# Fitting a nanobody to a bacterial lipocalin-domain protein

The surface this nanobody covers is made of strands and neighboring loops, with several aromatic side chains among its polar and charged ones. It belongs to a lipocalin/cytosolic fatty-acid binding domain-containing protein from Bacteroidota.

Target sequence: MKSFSITLFIMLSLIACSPTTKLPTVSELDITKYAGTWYEIARFNHRFEKDLECVTATYTLLENGKIEVLNKGHLIADNTKIKEIVGKAWVADVEFPGQLKVQFFWPFAAPYYVFYLDSNYQTALVGTPSRGYFWMLSKTPTIEETTYNQLVEIAKQNGFDTSKLSKVKQNCK

Starting nanobody: EVQLVESGGGLVQAGESLRLSCAASGSISDFYAVGWYRQPPGKQREGVAAINIDGDTGYAESVKGRFAISKANAKNTVYLQMNSLRPEDTAVYYCKVRKGSADYWGQGTQVTVSS

Co-folded model of the target and the binder:
């Protein structure tokens, strides 16, 4: 009885402490090419975005080497209403240029991990190490279906639950 | 336009406690986060504590374990409980919110901690 209880305790400890696997990020990221406006093609829905469409993120390089972040979207329920938030981003460790932090209100900073970026800086996949947050970004408001499917497969191969994907409408005016 | 009104400051002895309040116009659920900042005499304004819409909290290292931030949604009010006060905590304390790209500040409340 005592030996069985000790074994069960060890197994429960292992189950309770399972680590998330590391999310590899791009080894190079030129901020001047990454700057500009990106369209959100697909995402995991969360409180701040679930009611938004035509979502964009605009990145502007600042003199201090940080990045100004402007996230903007239109309410699905009333497309004439725009929500936006301004924040800052930075590379926390220069050895990992694809691993940024984003902050919209001190002291809350979140990881911004670029784990895919095409060589022409036209599409990117961004997420968190936990795989709880995900964004598919494009420099154009639409992408070809074959490109979309390839990006979904890349996300899946990197441990993201692609059943949680929501496509984002980008045809607002 | 957001209006913020701080209250609860005063003169206390080292080791004592104070509770600051920040009452907001409109619903605090409309703000990404609410924070407390302070400006010590002759120094720059610095962050103290913040609470976001999800209830996550963050603190400056100098106040961790002594200060606690909380919110009361029904009262549109954010509180800063300040325990084990030190003379170094003497400052004007400000409430701040960010709505979109704009910051809104209260007028401040003085906290003075005597040795």
């Amino acid at each position: 009885m005592k030996s069985f209880s000790i074994t069960l305790f060890i197994m429960l400890s292992l189950i309770a402490c399972s680590p998330t696997t590391k999310l590899p990020t791009v080894s190079e990221l030129d901020i001047t090419k990454y700057a500009g406006t990106w369209y959100e093609i697909a995402r995991f829905n969360h409180r701040f975005e679930k009611d938004l469409e035509c979502v964009t993120a605009t990145y502007t390089l600042l003199e201090n080497g940080k990045i100004e972040v402007l996230n903007k979207g239109h309410l699905i329920a009333d497309n004439t209403k725009i929500k936006e938030i301004v924040g800052k981003a930075w590379v926390a460790d220069v050895e990992f240029p694809g691993q940024l932090k984003v902050q919209f209100f001190w002291p809350f900073a979140a990881p911004y991990y670029v784990f895919y970026l095409d060589s022409n800086y036209q599409t990117a996949l961004v997420g968190t190490p936990s795989r709880g947050y995900f964004w598919m970004l494009s420099k154009t408001p639409t992408i070809e279906e074959t490109t979309y499917n390839q990006l979904v497969e890349i996300a899946k191969q990197n441990g993201f639950d692609t059943s949680k994907l929501s496509k984002v409408k980008q045809n607002c005016k | 336009e957001v209006q913020l009104v701080e209250s609860g400051g005063g003169l206390v002895q080292a080791g004592e406690s104070l509770r600051l309040s920040c009452a907001a116009s409109g619903s605090i659920s409309d703000f990404y986060a609410v924070g407390w900042y302070r400006q010590p005499p002759g120094k720059q304004r610095e962050g103290v504590a913040a609470i976001n819409i999800d209830g996550d909290t963050g603190y400056a290292e100098s106040v961790k374990g002594r200060f606690a931030i909380s919110k009361a949604n029904a009262k549109n009010t954010v509180y800063l409980q300040m325990n084990s006060l030190r003379p170094e905590d003497t400052a004007v304390y400000y409430c701040k919110v960010r709505k979109g790209s704009a910051d809104y500040w209260g007028q401040g409340t003085q906290v003075t901690v005597s040795s």

Every structure and every verdict on binding here is predicted from a model of the interface, not measured. Residues are numbered sequentially along each chain, not by an antibody scheme.

Initially, the nanobody's three binding loops (CDRs) converge on target F105 through Y32, A33, A50, K96 and R98. Binder N52 meets target F108, and binder D54 forms a salt bridge with target R47. Each design makes two substitutions in the best design so far, and they carry forward only if predicted binding improves.

## CDR3 and the surface around target I85

Design 1, with D56E and R98L, is predicted to be about neutral for affinity. In CDR3, R98 hydrogen-bonds to the backbone of target V86 and F104. Leucine cannot, and rests against I85 and F105 in a shifted pose that costs binder Y32 and I53 some contacts. Nonpolar packing may offset those losses. Position 56 in CDR2 only grazes target F108 either way.

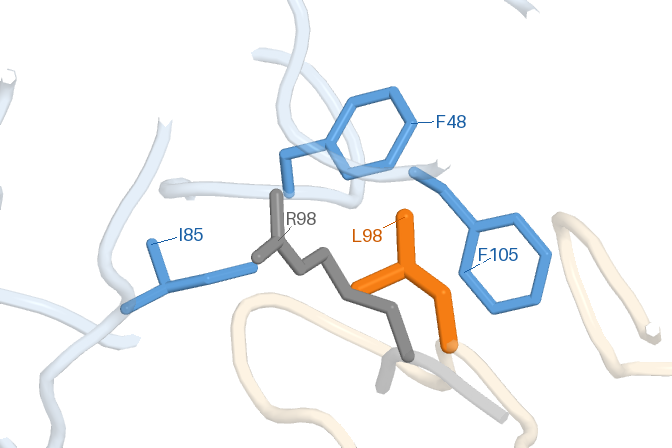
R98L beside target F48, I85 and F105, with the old binder laid onto the new pose, the old side chain gray, the new one orange and target residues blue. In every panel, a dashed line is a polar contact in that particular model; a bond that most other predictions lack is treated as absent in the text.

According to the model, R98H with S101L in design 2 likely has little effect on binding. S101 in CDR3 touches target V86, whereas leucine spreads across L52, N71, K72 and K83 through I85, with a backbone hydrogen bond to E84. But the pose shifts and H98 lacks arginine's hydrogen bonds, so gains and losses may cancel.

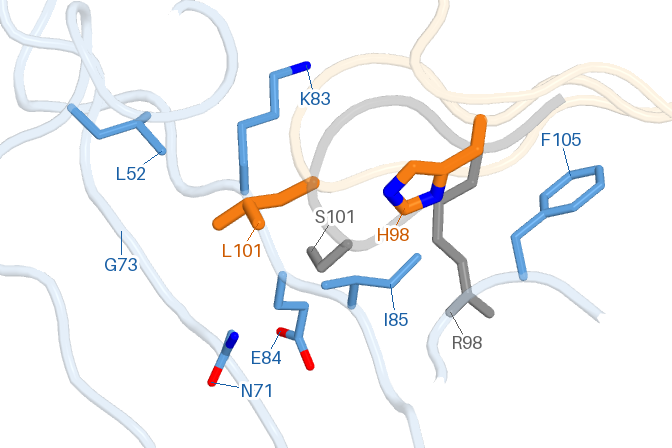
S101L and R98H near target L52, N71, I85 and F105, with the old binder laid onto the new pose.

Design 3, bearing D30E and D103F, is predicted to stick better than the starting nanobody. Neither original aspartate has a steady target contact, nor does E30 in CDR1. F103 in CDR3, however, settles against target I85 and F105, where an aromatic ring suits the nonpolar surface better than a carboxylate. That is the likelier source of the gain, although it is not tested alone. Both substitutions carry forward, in a shifted pose where binder Y32 leaves target F104 and F105.

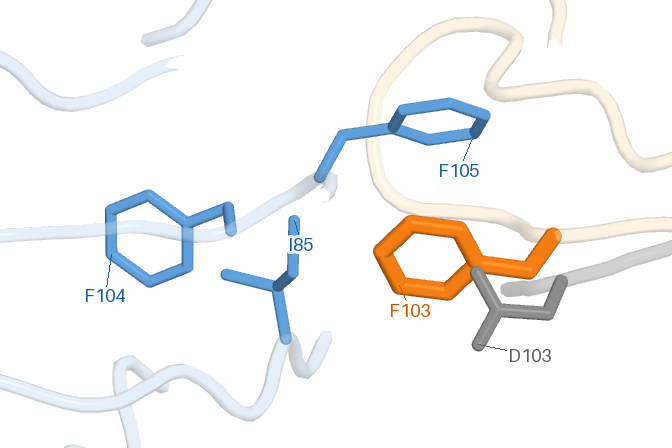
D103F beside target I85, F104 and F105, with the old binder laid onto the new pose.

In design 4, Y32L and S101L together leave computed affinity about level with design 3. Leucine in CDR1 preserves tyrosine's contacts with target R47 and F48. S101 now only skims target K83 through I85, and leucine again reaches the broader patch around L52 and N71. The added contacts do not explain why nothing is gained.

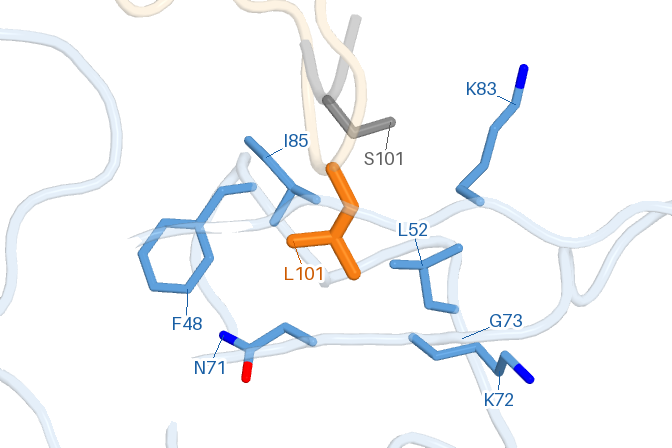
S101L among target F48, L52, N71, K83 and I85.

## Facing the target loop from F104 to F108

The model suggests that I51F with R98K, design 5, greatly diminishes binding. Lysine keeps arginine's positive charge and its contacts with target I85 and F105, while position 51 in CDR2 scarcely meets target F108 before or after. The contacts offer no explanation, though the larger ring might disturb the nanobody's own packing.

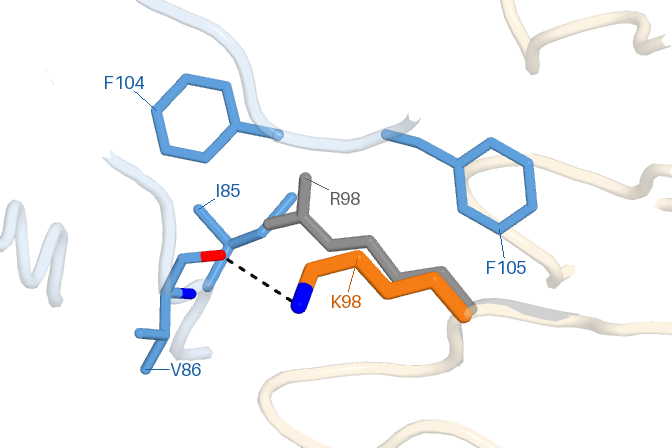
R98K near target I85, V86, F104 and F105, with the old binder laid onto the new pose.

Design 6, bearing V34A and R98M, is expected to stick less well than design 3. Methionine adds target F48 and F104 to arginine's contacts, and position 34 in CDR1 stays at the fringe of target F105. Trimming valine may remove support beneath the loop, but the two effects cannot be separated.

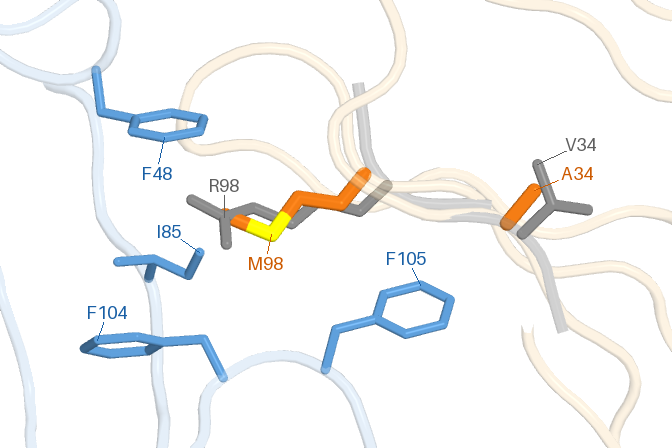
R98M and V34A with target F48, I85, F104 and F105.

In design 7, A50I and F103Y sharply reduce predicted affinity. Beforehand, A50 in CDR2 sits against target F105 and F108, and binder F103 against target I85 and F105. The variant cannot be placed reliably, so its contacts are unknown. Crowding by isoleucine and burial of tyrosine's hydroxyl are only guesses.

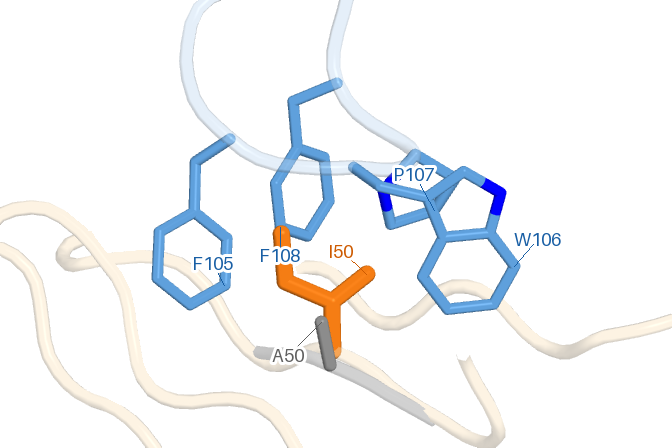
A50I near target F105 through F108, with the variant laid onto the earlier design's pose.

Going by the model, D56E with T57R in design 8 likely makes little difference to binding. Both CDR2 positions merely brush target F108, before and after. Their place at the margin probably leaves room for longer side chains and an added charge.

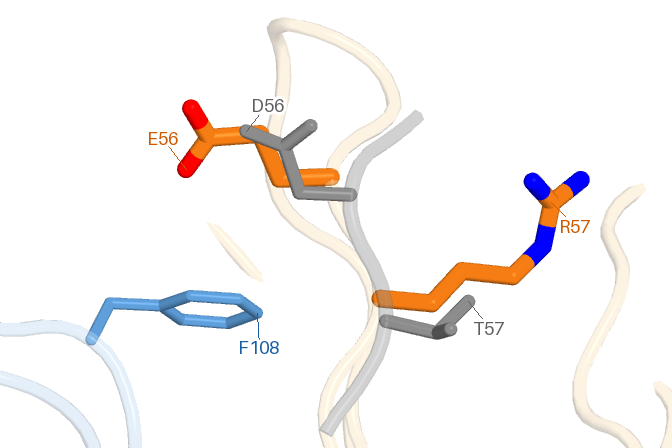
D56E and T57R beside target F108.

Design 9, bearing Y32L and T57Y, is predicted to hold the target less well than design 3. L32 keeps tyrosine's contact with target F48 but loses R47, and the new ring at 57 hardly engages target F108. The lost contact may matter, though binder F103 also gains one with target F104.

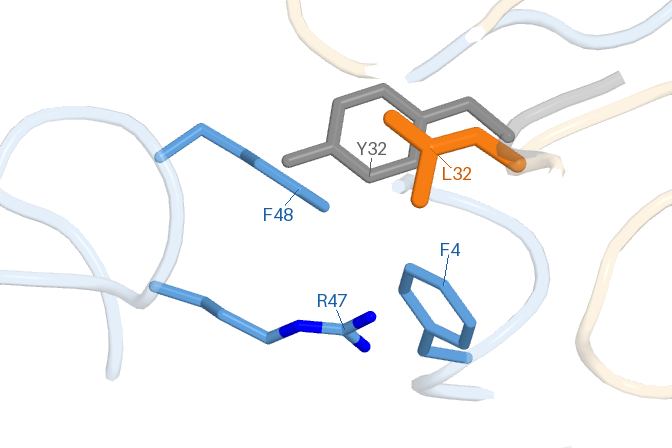
Y32L with target F4, R47 and F48.

The A50M and I51W substitutions of design 10 greatly reduce modeled affinity. Unlike alanine, M50 touches target W106 and P107, but it gives up F105, and binder F103 loses target I85. W51 remains marginal to the interface. Extra bulk in CDR2 may keep the nanobody from seating closely against the loop.

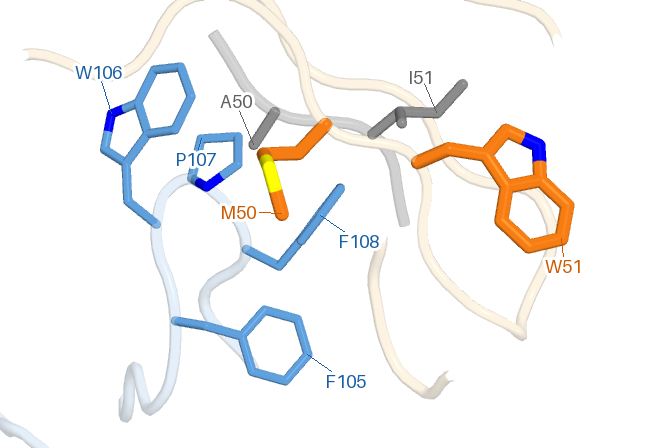
A50M and I51W beside target F105, W106, P107 and F108.

From what the model says, G35N with R98H in design 11 likely diminishes binding. Where G35 in CDR1 hardly meets target F105, asparagine hydrogen-bonds to the backbone of W106. Yet H98 loses target I85, and binder K96 loses target F105. The new polar bond apparently does not repay the lost packing.

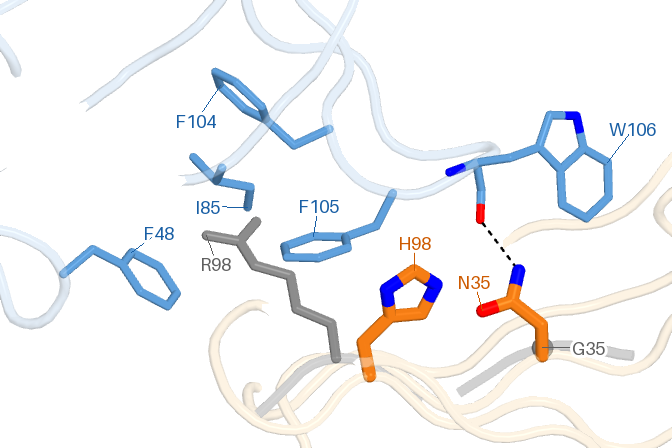
R98H and G35N near target I85, F104, F105 and W106.

Design 12, bearing N52S and R98S, is also expected to stick less well than design 3. S52 in CDR2 retains target F108, but the short S98 no longer reaches target I85, and neither does binder F103. Uncovering that nonpolar side chain may outweigh the contacts gained by binder Y32 and I53.

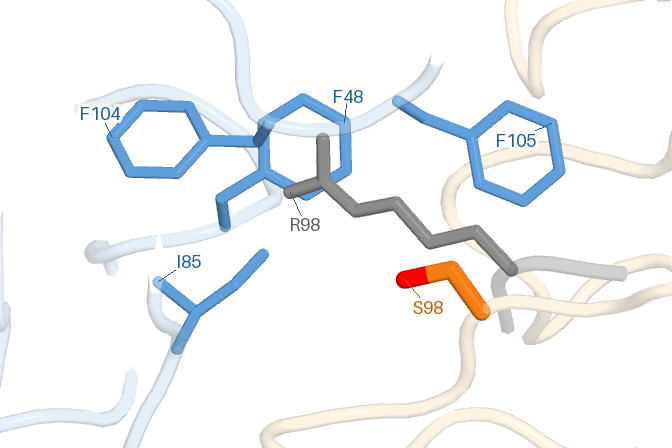
R98S with target F48, I85, F104 and F105.

## The target's strands and adjoining loops

In design 13, V34M and S101F enhance predicted affinity. Where serine skims the strand around target E84, phenylalanine lies against E49, L52, V55, N71, K72, K83 and I85. Binder R98 and F103 also gain target F104, while M34 stays peripheral. A broad, rigid ring may cover this partly nonpolar patch better than leucine does in designs 2 and 4, though M34 could contribute from within the nanobody. This becomes the best design so far.

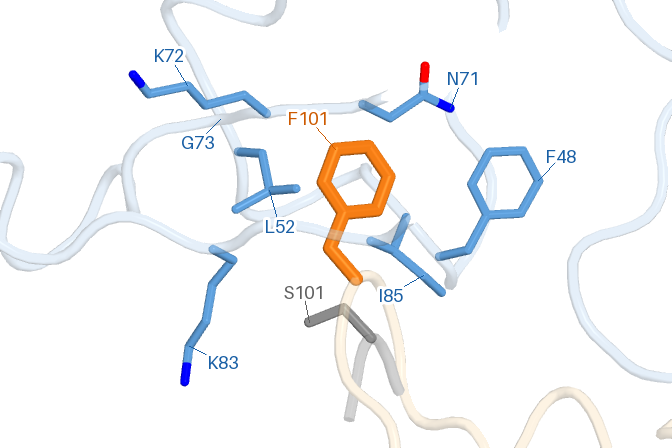
S101F among target F48, L52, N71, K72, K83 and I85.

The model indicates that A33I with K96T, design 14, likely weakens binding severely. Both positions keep target F105, and I33 in CDR1 adds F108. Elsewhere, binder Y32, A50 and R98 lose target F48, F105 and F104, respectively. The branched isoleucine may wedge its neighbors away, or threonine may alter the base of CDR3.

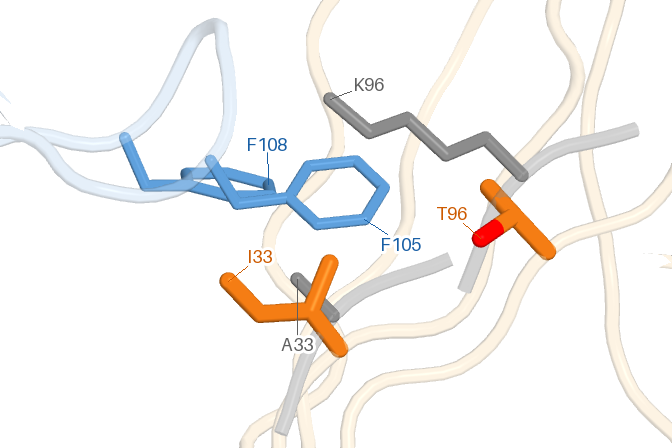
A33I and K96T beside target F105 and F108.

Design 15, bearing A50V and Y104W, is predicted to stick far less well than design 13. Valine adds target W106 and P107 to alanine's contacts, while binder position 104 in CDR3 loses a glancing contact with target K83. That hardly explains so large a drop. Still, all three enlargements of A50 accompany large losses, which suggests a tight space even though each has a partner substitution.

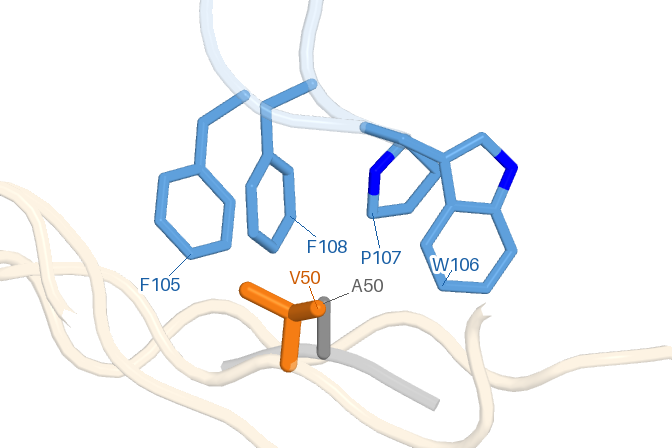
A50V beside target F105, W106, P107 and F108.

## Between target F48 and F105

In design 16, E30Q and R98Y reduce computed affinity. Tyrosine meets target I85, F104 and F105 just as arginine does, and Q30 loses a faint contact with target R47. The contacts say little here, but a stiff ring may fit less comfortably, or removing glutamate's charge may weaken an attraction to R47.

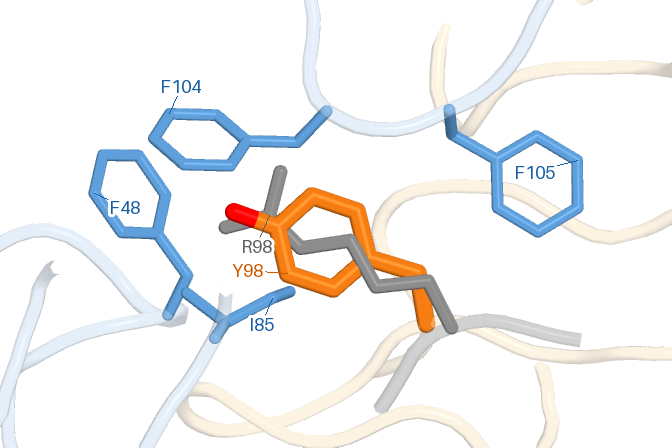
R98Y among target F48, I85, F104 and F105.

By the model's account, E30Y with A33L in design 17 likely diminishes binding. Position 30 still only grazes target R47. L33 keeps target F105 and adds F108, while binder R98 loses target F104. The same trade appears in design 14, hinting that bulk at 33 displaces neighboring contacts.

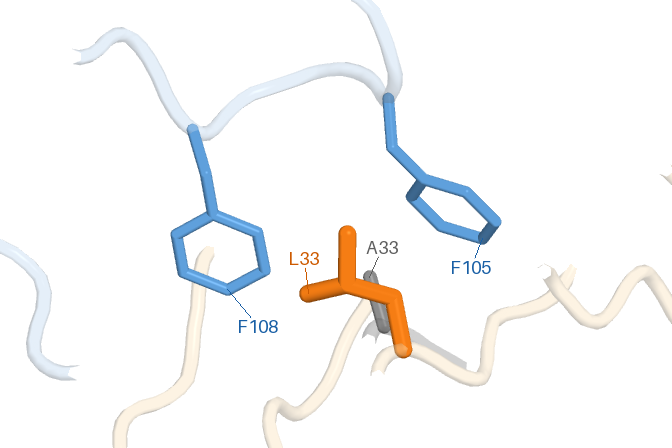
A33L beside target F105 and F108.

Design 18, bearing Y32L and R98M, is predicted to stick better than design 13, and both substitutions are kept. L32 holds target F48 but gives up tyrosine's hydrogen bond to target Y133. M98 retains target I85, F104 and F105 and adds F48, while binder A33 gains target F108 and binder F101 gains target F48. Flexible, uncharged methionine plausibly suits this aromatic cluster. Neither substitution accompanies a gain in its earlier pairings, so the benefit seems to depend on the surrounding residues.

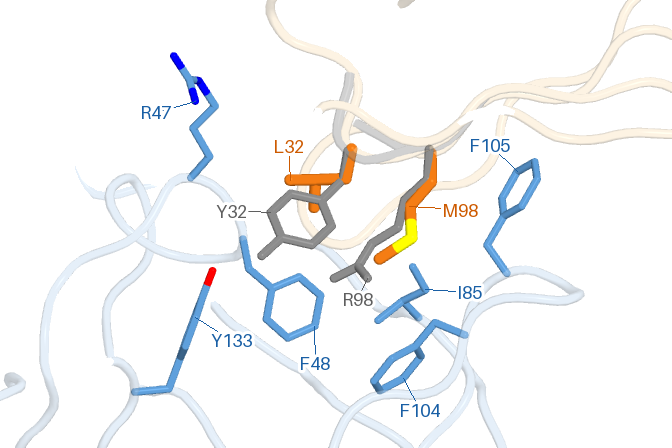
R98M and Y32L with target F48, I85, F104, F105 and Y133.

## The interface as a whole

Design 18 is the best overall, with a confidently modeled interface and far better predicted binding than the starting nanobody. It carries D30E, Y32L, V34M, R98M, S101F and D103F.

Final nanobody: EVQLVESGGGLVQAGESLRLSCAASGSISEFLAMGWYRQPPGKQREGVAAINIDGDTGYAESVKGRFAISKANAKNTVYLQMNSLRPEDTAVYYCKVMKGFAFYWGQGTQVTVSS

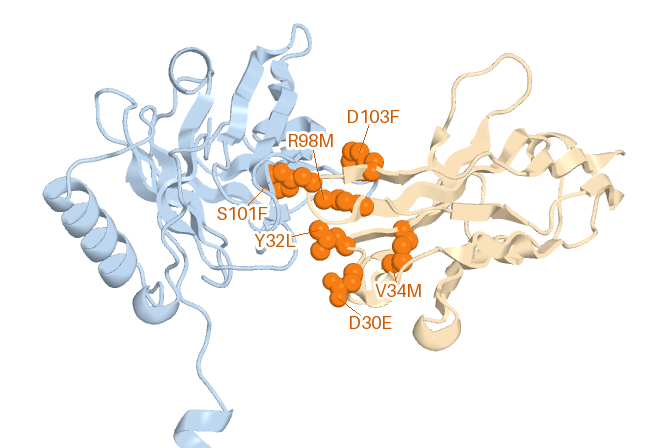
The whole final complex, with the target pale blue, the binder pale orange and side chains that differ from the start as orange spheres.

The predictions favor a CDR3 with large nonpolar side chains: phenylalanine at 101 over the patch around target L52, N71 and I85, phenylalanine at 103 against target I85, F104 and F105, and, in this setting, methionine at 98 reaching from target F48 to F105. Binder L32 adds cover on target F48, while binder K96, N52 and framework A60 meet target F105, F108 and W106, respectively.

Opposite target F105 and F108, the predictions instead favor small side chains, with alanine at binder positions 33 and 50. They argue against enlarging either, placing an aromatic ring at binder 51, or giving up contact with target I85. Because the substitutions come in pairs, these preferences remain inferences, but together they point to a binder with nonpolar bulk in CDR3 and a low profile against the target's aromatic loop.